Engineer: The target is a nuclear transport factor 2 family protein from Actinomycetes.

Target sequence: MDDELDRLRREVRQLRDHEEIRQLLFRYARGVDRADLELIRSVYAEGGTDHHGPFDGPGHDFAGVVVDGAKAVWDHVGNHHITNHYIELDGDRARAEVYFLACHPHADNGHPELAVMSGRYLDELERREGAWGIVRRTVISDWTRNHFGGAEWEKTTERGGYPGGRRGGADPSYEFFG

Starting minibinder: SPVETFAKHMPKMSAKNAESVRKTVEWVGLFASRKKVQEIASLLLKWHADDPDKVATLKELQEKYS

Here is the predicted structure of the unmutated complex.
């Protein structure tokens, strides 16, 4: 009885951990898309970092960069779609590979255009006092498209200071999960 | 202005050298119009007017996003 209850408690905690991490990821996407500073800040653990293109620093500071950036450069609301994800739990720690598709409508010389970034978050997370938070996020760019020229199909994966995705074991996710 | 407010974060990301400036402007270019990239590059030209390598890089970027 006590051994089975302990096993069930561990299994339930694992399921809840997966769901709580998913909800954290959805809060981030909502926060970015709504330019909601406190919602974005809420996903980072105290001292958590975000390595996001040319930004490398506290996640709480990155939230301000994103909100101010949205006000400055987004012509229309955009969407971050959190999609397939792979989570490795280890007690109160976790590592997640999270796919996203980010879409930013804008106008370029009067023509409607769509900027797209397909990438992944490599998140290290900790559960502290009953709440999961990001302690280290690295953003991987797999591909991007902005600007309407075929010339912009060149290798833009690593533009903007992002480490690039790779096929096979050279992809940063292999070292990340190592 | 909103552009100036956003650009005030850029020294945290890209103030060190011309390559850092390039990465930051190209980062904006991943999700914004060419007009917005030009606005940011123009502001950065004013702020880095005393650094010839950054000026050259910003002028190249203005041409790229023209």
């Amino acid at each position: 009885m006590d051994d089975e209850l302990d096993r069930l408690r561990r299994e339930v905690r694992q399921l809840r951990d997966h769901e709580e991490i998913r909800q954290l990821l959805f809060r981030y996407a909502r926060g970015v898309d709504r330019a909601d500073l406190e919602l974005i800040r809420s996903v980072y653990a105290e001292g958590g970092t975000d390595h996001h293109g040319p930004f490398d620093g506290p996640g709480h500071d990155f939230a301000g960069v994103v909100v101010d950036g949205a006000k400055a450069v987004w012509d229309h609301v955009g969407n971050h779609h959190i999609t397939n994800h792979y989570i490795e739990l280890d007690g109160d720690r976790a590592r997640a590979e999270v796919y996203f598709l980010a879409c930013h409508p804008h106008a370029d010389n009067g023509h409607p255009e769509l900027a797209v970034m397909s990438g992944r978050y490599l998140d290290e997370l900790e559960r502290r006092e009953g709440a999961w938070g990001i302690v280290r996020r690295t953003v991987i760019s797999d591909w991007t498209r902005n600007h309407f020229g075929g010339a912009e199909w060149e290798k833009t994966t690593e533009r903007g200071g992002y480490p690039g995705g790779r096929r096979g074991g050279a992809d940063p996710s292999y070292e990340f999960f190592g | 202005s909103p552009v100036e407010t956003f650009a005030k974060h850029m020294p945290k990301m890209s103030a060190k050298n011309a390559e850092s400036v390039r990465k930051t402007v190209e980062w904006v270019g991943l999700f914004a119009s060419r007009k917005k990239v030009q606005e940011i590059a123009s502001l950065l030209l004013k702020w880095h007017a005393d650094d010839p390598d950054k000026v050259a890089t910003l002028k190249e970027l203005q041409e790229k996003y023209s």

Analyst: All structures and outcomes here are computed, not measured, and each change in binding reflects how a model rates the variant's predicted interface.

Engineer: What does W27Q do? The binder's Trp27, in helix 2, lies against target Pro54, Phe62, Val65, Gly160 and Tyr162, and hydrogen-bonds to Tyr162.

Analyst: The modelled interface deteriorates sharply. Gln27 keeps only Pro54. A smaller, polar side chain probably cannot cover the largely hydrophobic patch that the indole ring spans.

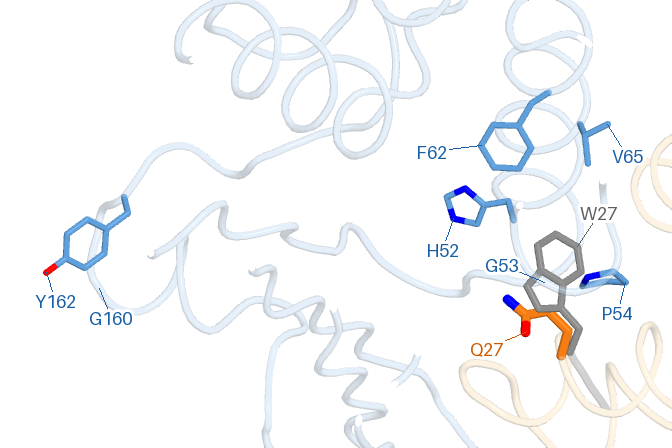
W27Q near target Pro54, Phe62, Val65 and Tyr162, with the old side chain gray, the new one orange and target residues blue. These views use one predicted model apiece and draw its polar contacts as dashes; the description keeps to bonds found in a majority of the models.

Engineer: How about F6K, H9N and K36R? In helix 1, Phe6 rests on target Asp68, Gly69, Ala72 and Val73, while His9 touches Val65 and hydrogen-bonds to Asp68. Lys36, in helix 3, touches Val73 and hydrogen-bonds to Ala72's backbone.

Analyst: This mutant badly underperforms in silico, with no reliable placement on the target. Putting a charge where Phe6 covers a mostly nonpolar helix face may be costly, but the three effects cannot be separated.

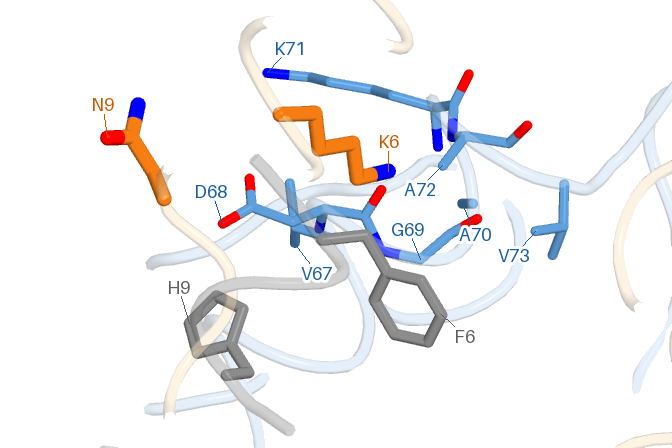
F6K and H9N overlaid on the earlier pose, near target Asp68, Gly69, Ala72 and Val73.

Engineer: And F6V with K36Y? Both original residues touch target Ala72 and Val73.

Analyst: Again the interface deteriorates severely, and the model cannot settle on a pose. Valine is hydrophobic but may be too short, while tyrosine lacks lysine's flexible reach toward the target backbone. Either could be responsible.

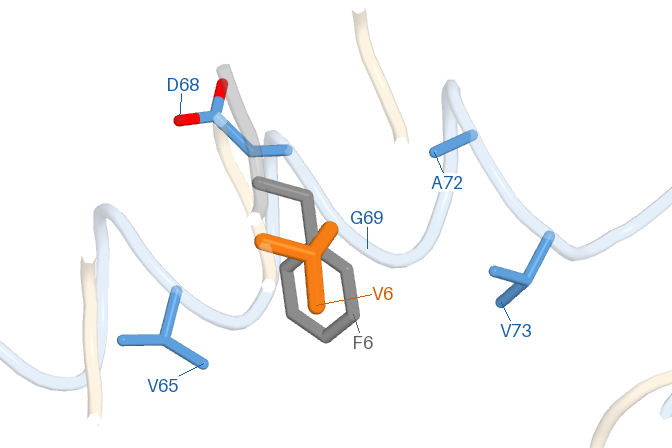
F6V beside target Asp68, Gly69, Ala72 and Val73.

Engineer: What about Y65W? The binder's Tyr65, in helix 4, just grazes target Arg159.

Analyst: The prediction is essentially unchanged, so the starting sequence remains the working design. Trp65 brushes target Phe148 instead. Both rings seem too peripheral to matter much.

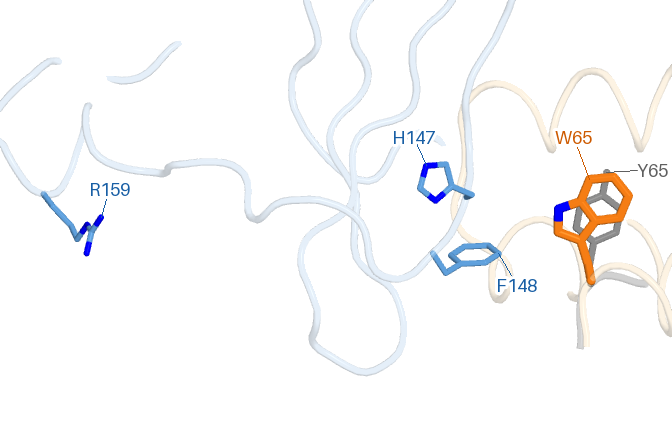
Y65W near target His147, Phe148 and Arg159.

Engineer: Take P2R, E26P and F31H. Pro2 touches target Ala72. In helix 2, Glu26 skims target Arg159 and Gly160, and Phe31 sits against Val73 and His104.

Analyst: The mutant underperforms in silico. Arg2 adds target Lys71, Pro26 makes no lasting contact, and His31 keeps His104 while trading Val73 for Trp74 and Met117. Proline may disturb the helix, or histidine may be too polar for this spot.

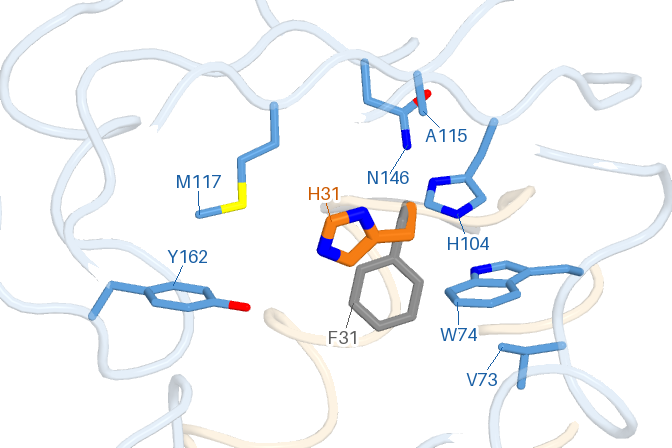
F31H among target Val73, Trp74, His104 and Met117.

Engineer: Suppose we combine P2Y, F31L and A32Y. The binder's Ala32, in the loop after helix 2, touches target Val73, and its backbone hydrogen-bonds to Asn146.

Analyst: The modelled interface deteriorates drastically, leaving no trustworthy pose. Tyrosine could crowd the loop, and leucine gives up the flat ring at 31, though neither explanation is isolated.

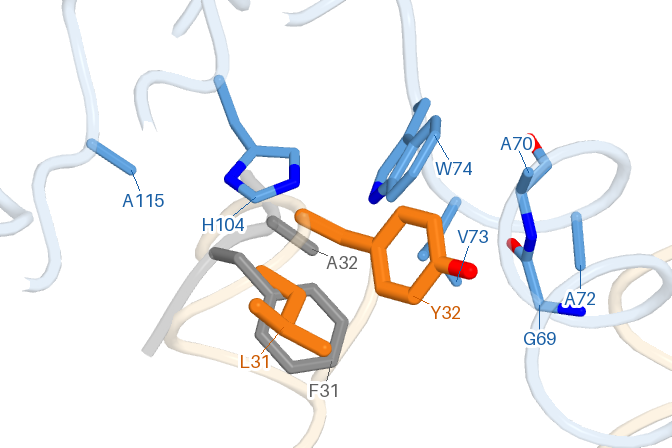
A32Y and F31L overlaid on the earlier pose, near target Val73, Trp74 and His104.

Engineer: What happens with V28R alone? Val28, in helix 2, makes only glancing contact with target Val73.

Analyst: It underperforms by a wide margin, and the binder's placement becomes uncertain. That light contact hardly explains the loss. A long, charged side chain may not fit here, or may upset the binder's own packing.

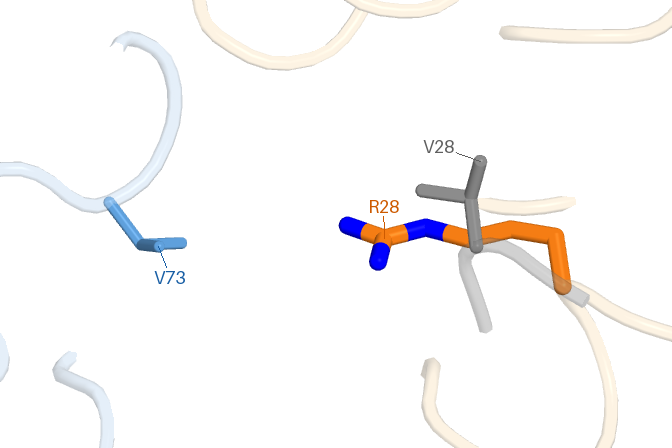
V28R beside target Val73.

Engineer: How do F6L, W27F and A32G fare? They shrink the binder's contacts with the target helix around Ala72, the Pro54 patch and Val73, respectively.

Analyst: The interface deteriorates heavily in the model, which finds no convincing pose. Staying nonpolar is apparently not enough. Lost bulk or a looser glycine loop could each contribute.

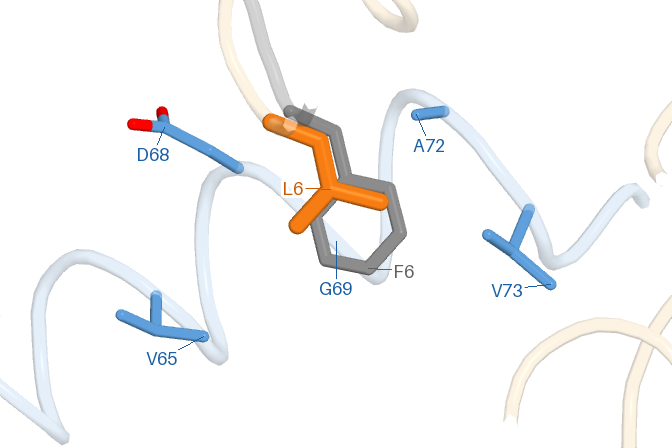
F6L near target Asp68, Gly69, Ala72 and Val73.

Engineer: Consider F6Q, T24W and L30H. Alongside the Phe6 change, these replace Thr24, which grazes target Pro54, and Leu30, which lies against target Thr144, Arg159 and Tyr162.

Analyst: The mutant greatly underperforms in silico. Gln6 hydrogen-bonds to the backbone of target Gly69 but loses Val73. Trp24 rests on Pro54, while His30 keeps Thr144 and makes a backbone hydrogen bond to Asn146. Binder Trp27 loses Tyr162. The new polar bonds probably cannot repay the lost hydrophobic packing.

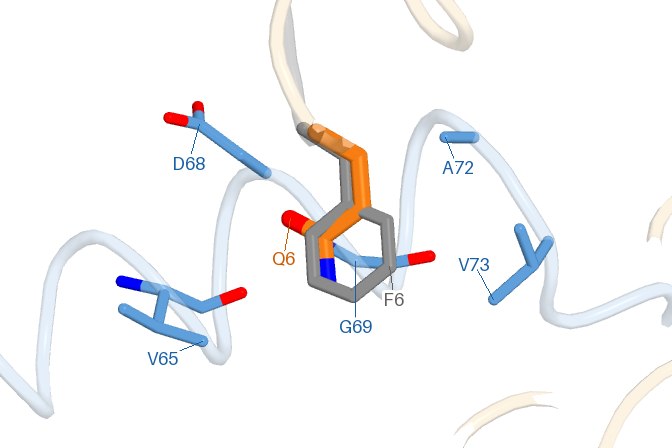
F6Q beside target Asp68, Gly69, Ala72 and Val73.

Engineer: What of E26D with F31Y? Glu26 skims target Arg159 and Gly160, and Phe31 meets Val73 and His104.

Analyst: The modelled interface improves, and this becomes the working design. Asp26 has no stable target contact. Tyr31 sits against target Trp74, His104 and Ala115, and binder Phe6, Trp27 and Val28 also reach Trp74, although Trp27 loses Tyr162. Packing around Trp74 may help, but neither mutation can claim the gain alone.

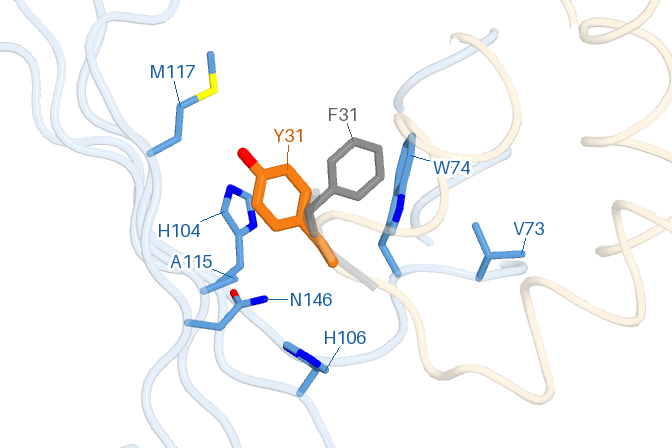
F31Y among target Trp74, His104 and Ala115.

Engineer: On that background, what does F6E do? Phe6 now covers target Trp74 as well as Asp68, Gly69, Ala72 and Val73.

Analyst: The interface deteriorates steeply, with no dependable predicted pose. Here position 6 changes by itself. Glutamate removes the ring and brings negative charge near target Asp68, both plausible penalties.

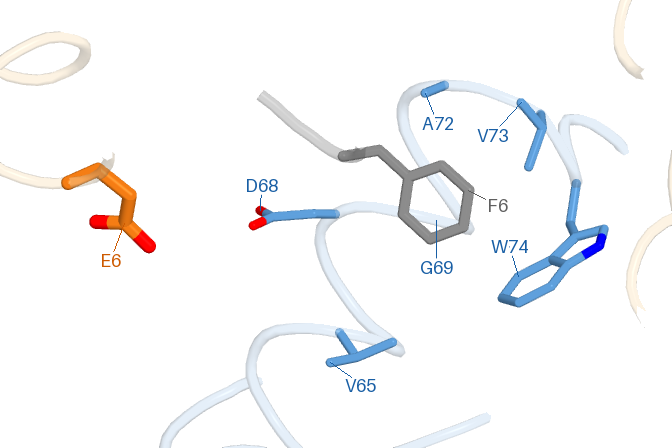
F6E overlaid on the earlier pose, near target Asp68, Ala72, Val73 and Trp74.

Engineer: And K12E with A32Q? Lys12, in helix 1, has no consistent target contact, while Ala32 touches target Val73.

Analyst: This pair underperforms severely, and the model cannot place the binder with confidence. Glutamine may be too large for the loop, though the charge reversal on an acidic target could also matter.

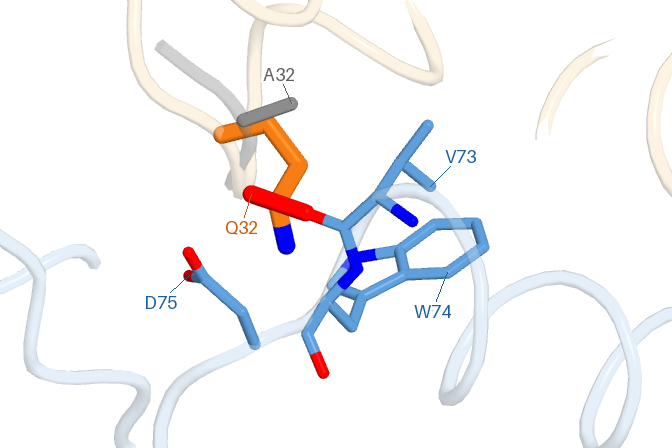
A32Q near target Val73, Trp74 and Asp75.

Engineer: What about P11Y? Pro11 sits in helix 1, without a lasting hold on the target.

Analyst: It outperforms the working design in silico and replaces it. Tyr11 makes no stable target contact either, so the effect looks indirect: removing proline may let the helix settle differently. Binder Met13, Lys23 and Trp27 gain target Val65, Gly161 and Gly160, respectively, while binder Val28 loses Val73 and Trp74.

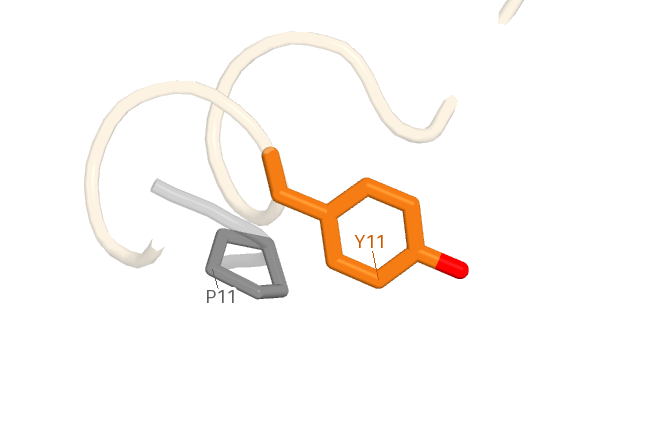
P11Y, with no target residue close enough to be drawn.

Engineer: Does K23M change anything? The binder's Lys23, in helix 2, leans on target Gly161.

Analyst: The modelled interface rates about the same, and Lys23 stays. Methionine keeps the Gly161 contact, suggesting that the charge matters little. Binder Leu30 and Tyr31 lose their contacts with target Tyr162 at no evident cost.

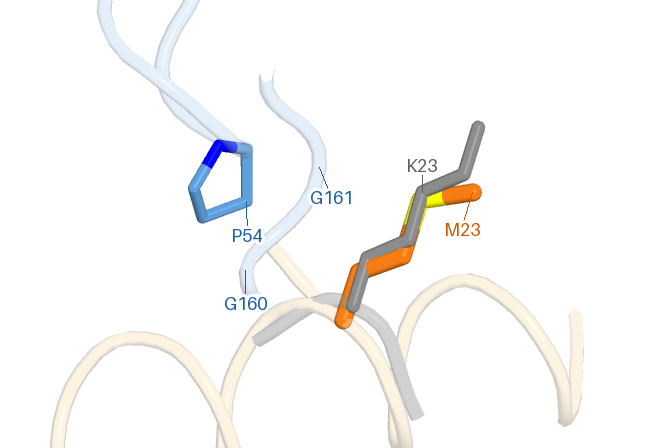
K23M beside target Pro54, Gly160 and Gly161.

Engineer: Take V3L, H9E and A32L. Val3 grazes target Ala72, His9 touches Val65 and hydrogen-bonds to Asp68, and Ala32's backbone bonds to Asn146.

Analyst: The predicted interface deteriorates. Leu3 and Leu32 keep those contacts, but Glu9 trades the hydrogen bond for a like charge beside target Asp68. Repulsion is a reasonable suspect, although the bulkier leucines may contribute.

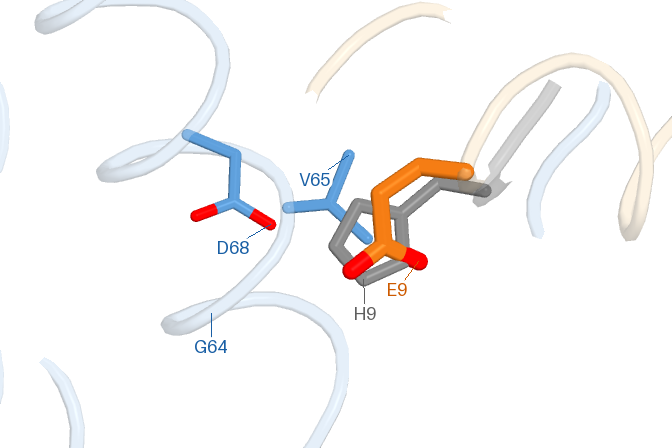
H9E near target Gly64, Val65 and Asp68.

Engineer: What if F6L and A32Q come together? Phe6 spans target Asp68, Gly69, Ala72 and Val73, and Ala32 holds its backbone bond to Asn146.

Analyst: The mutant underperforms dramatically in silico. Leu6 retains only Ala72 and Val73. Gln32 merely brushes target Val73, His106 and Asp108, and the backbone bonds from binder positions 29 and 32 to Asn146 disappear. Both the helix and the loop appear less well seated.

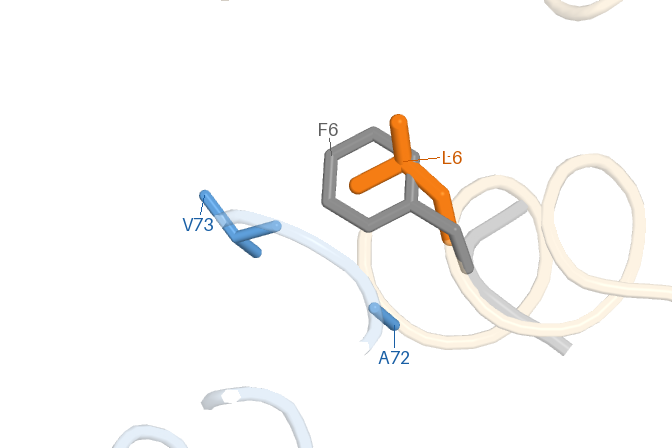
F6L near target Ala72 and Val73, with the old binder overlaid on the new pose.

Engineer: How about T5V, L30I and Y31F? Thr5 skims target Asp68, and Leu30 touches Thr144, Arg159 and Tyr162. Tyr31 currently meets Trp74, His104 and Met117 and hydrogen-bonds to Tyr162.

Analyst: The modelled interface improves, and all three join the working design. Val5 packs against target Asp68, Ile30 against Met117 and Thr144, and the restored Phe31 against Val73 and His104. Snugger nonpolar packing may explain it, though the credit cannot be divided. Since both Tyr31 and Phe31 appear in improved mutants, the hydroxyl seems dispensable.

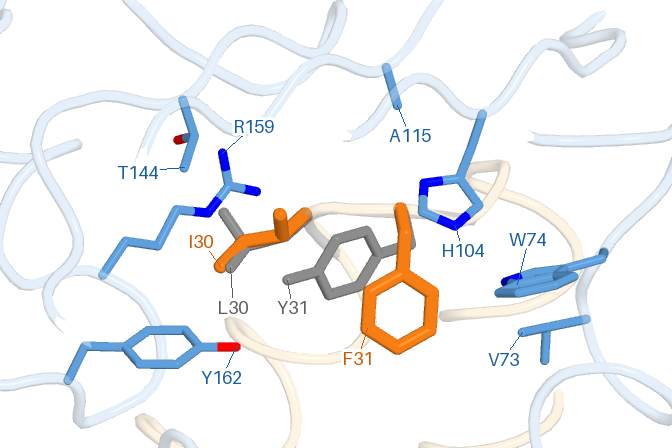
Y31F and L30I near target Val73, His104, Thr144 and Tyr162.

Engineer: And A32H by itself? Ala32 touches target Val73, with its backbone bonded to Asn146.

Analyst: It underperforms in silico. His32 keeps both contacts, but neighboring Phe31 shifts from target Val73 to Met117. Extra bulk may nudge the loop, consistent with the setbacks in mutants carrying Tyr, Gln or Leu here.

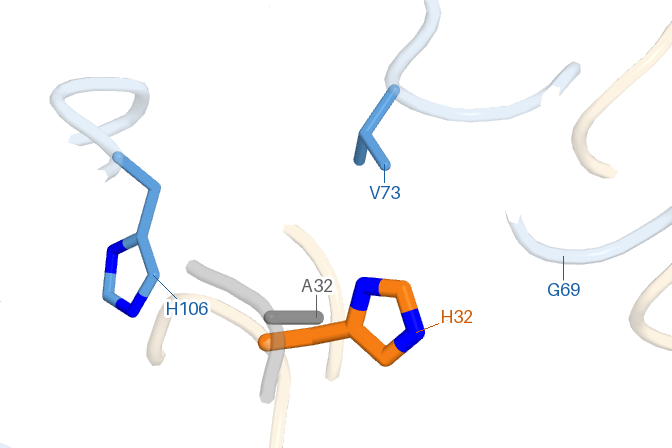
A32H beside target Gly69, Val73 and His106.

Engineer: Which design comes out best overall?

Analyst: The one carrying T5V, P11Y, E26D and L30I, with position 31 back to phenylalanine. It far outperforms the start in silico, and its predicted interface is confident.

Final sequence: SPVEVFAKHMYKMSAKNAESVRKTVDWVGIFASRKKVQEIASLLLKWHADDPDKVATLKELQEKYS

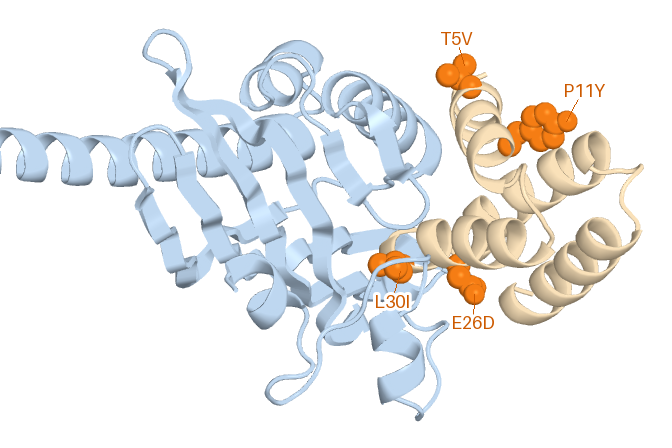
The final complex, with the target pale blue, the binder pale orange and side chains that differ from the start as orange spheres.

Engineer: So what does this target want from a binder?

Analyst: The predictions favor large aromatic side chains on its nonpolar patches: binder Phe6 over the target helix from Asp68 to Val73, Trp27 on Pro54 and Phe62, and Phe or Tyr at 31 against His104. Beside these, they favor a hydrophobic residue at 30, such as Ile against target Met117 and Thr144, and small Ala32, with the loop region's backbone bonded to Asn146.

The best model also keeps binder Met13 on target Pro54, Phe55 and Val65, and polar links from binder His9 to Asp68, Arg34 to Asp108 and Lys36 to Ala72's backbone, though none is tested alone. Away from the contacts, Tyr is preferred to Pro at binder position 11.

The predictions argue against Glu at 6, Gln at 27, Arg at 28 and added bulk at 32. Less directly, since these come only in combinations, they discourage smaller hydrophobic residues at 6 and an acid at 9 facing target Asp68.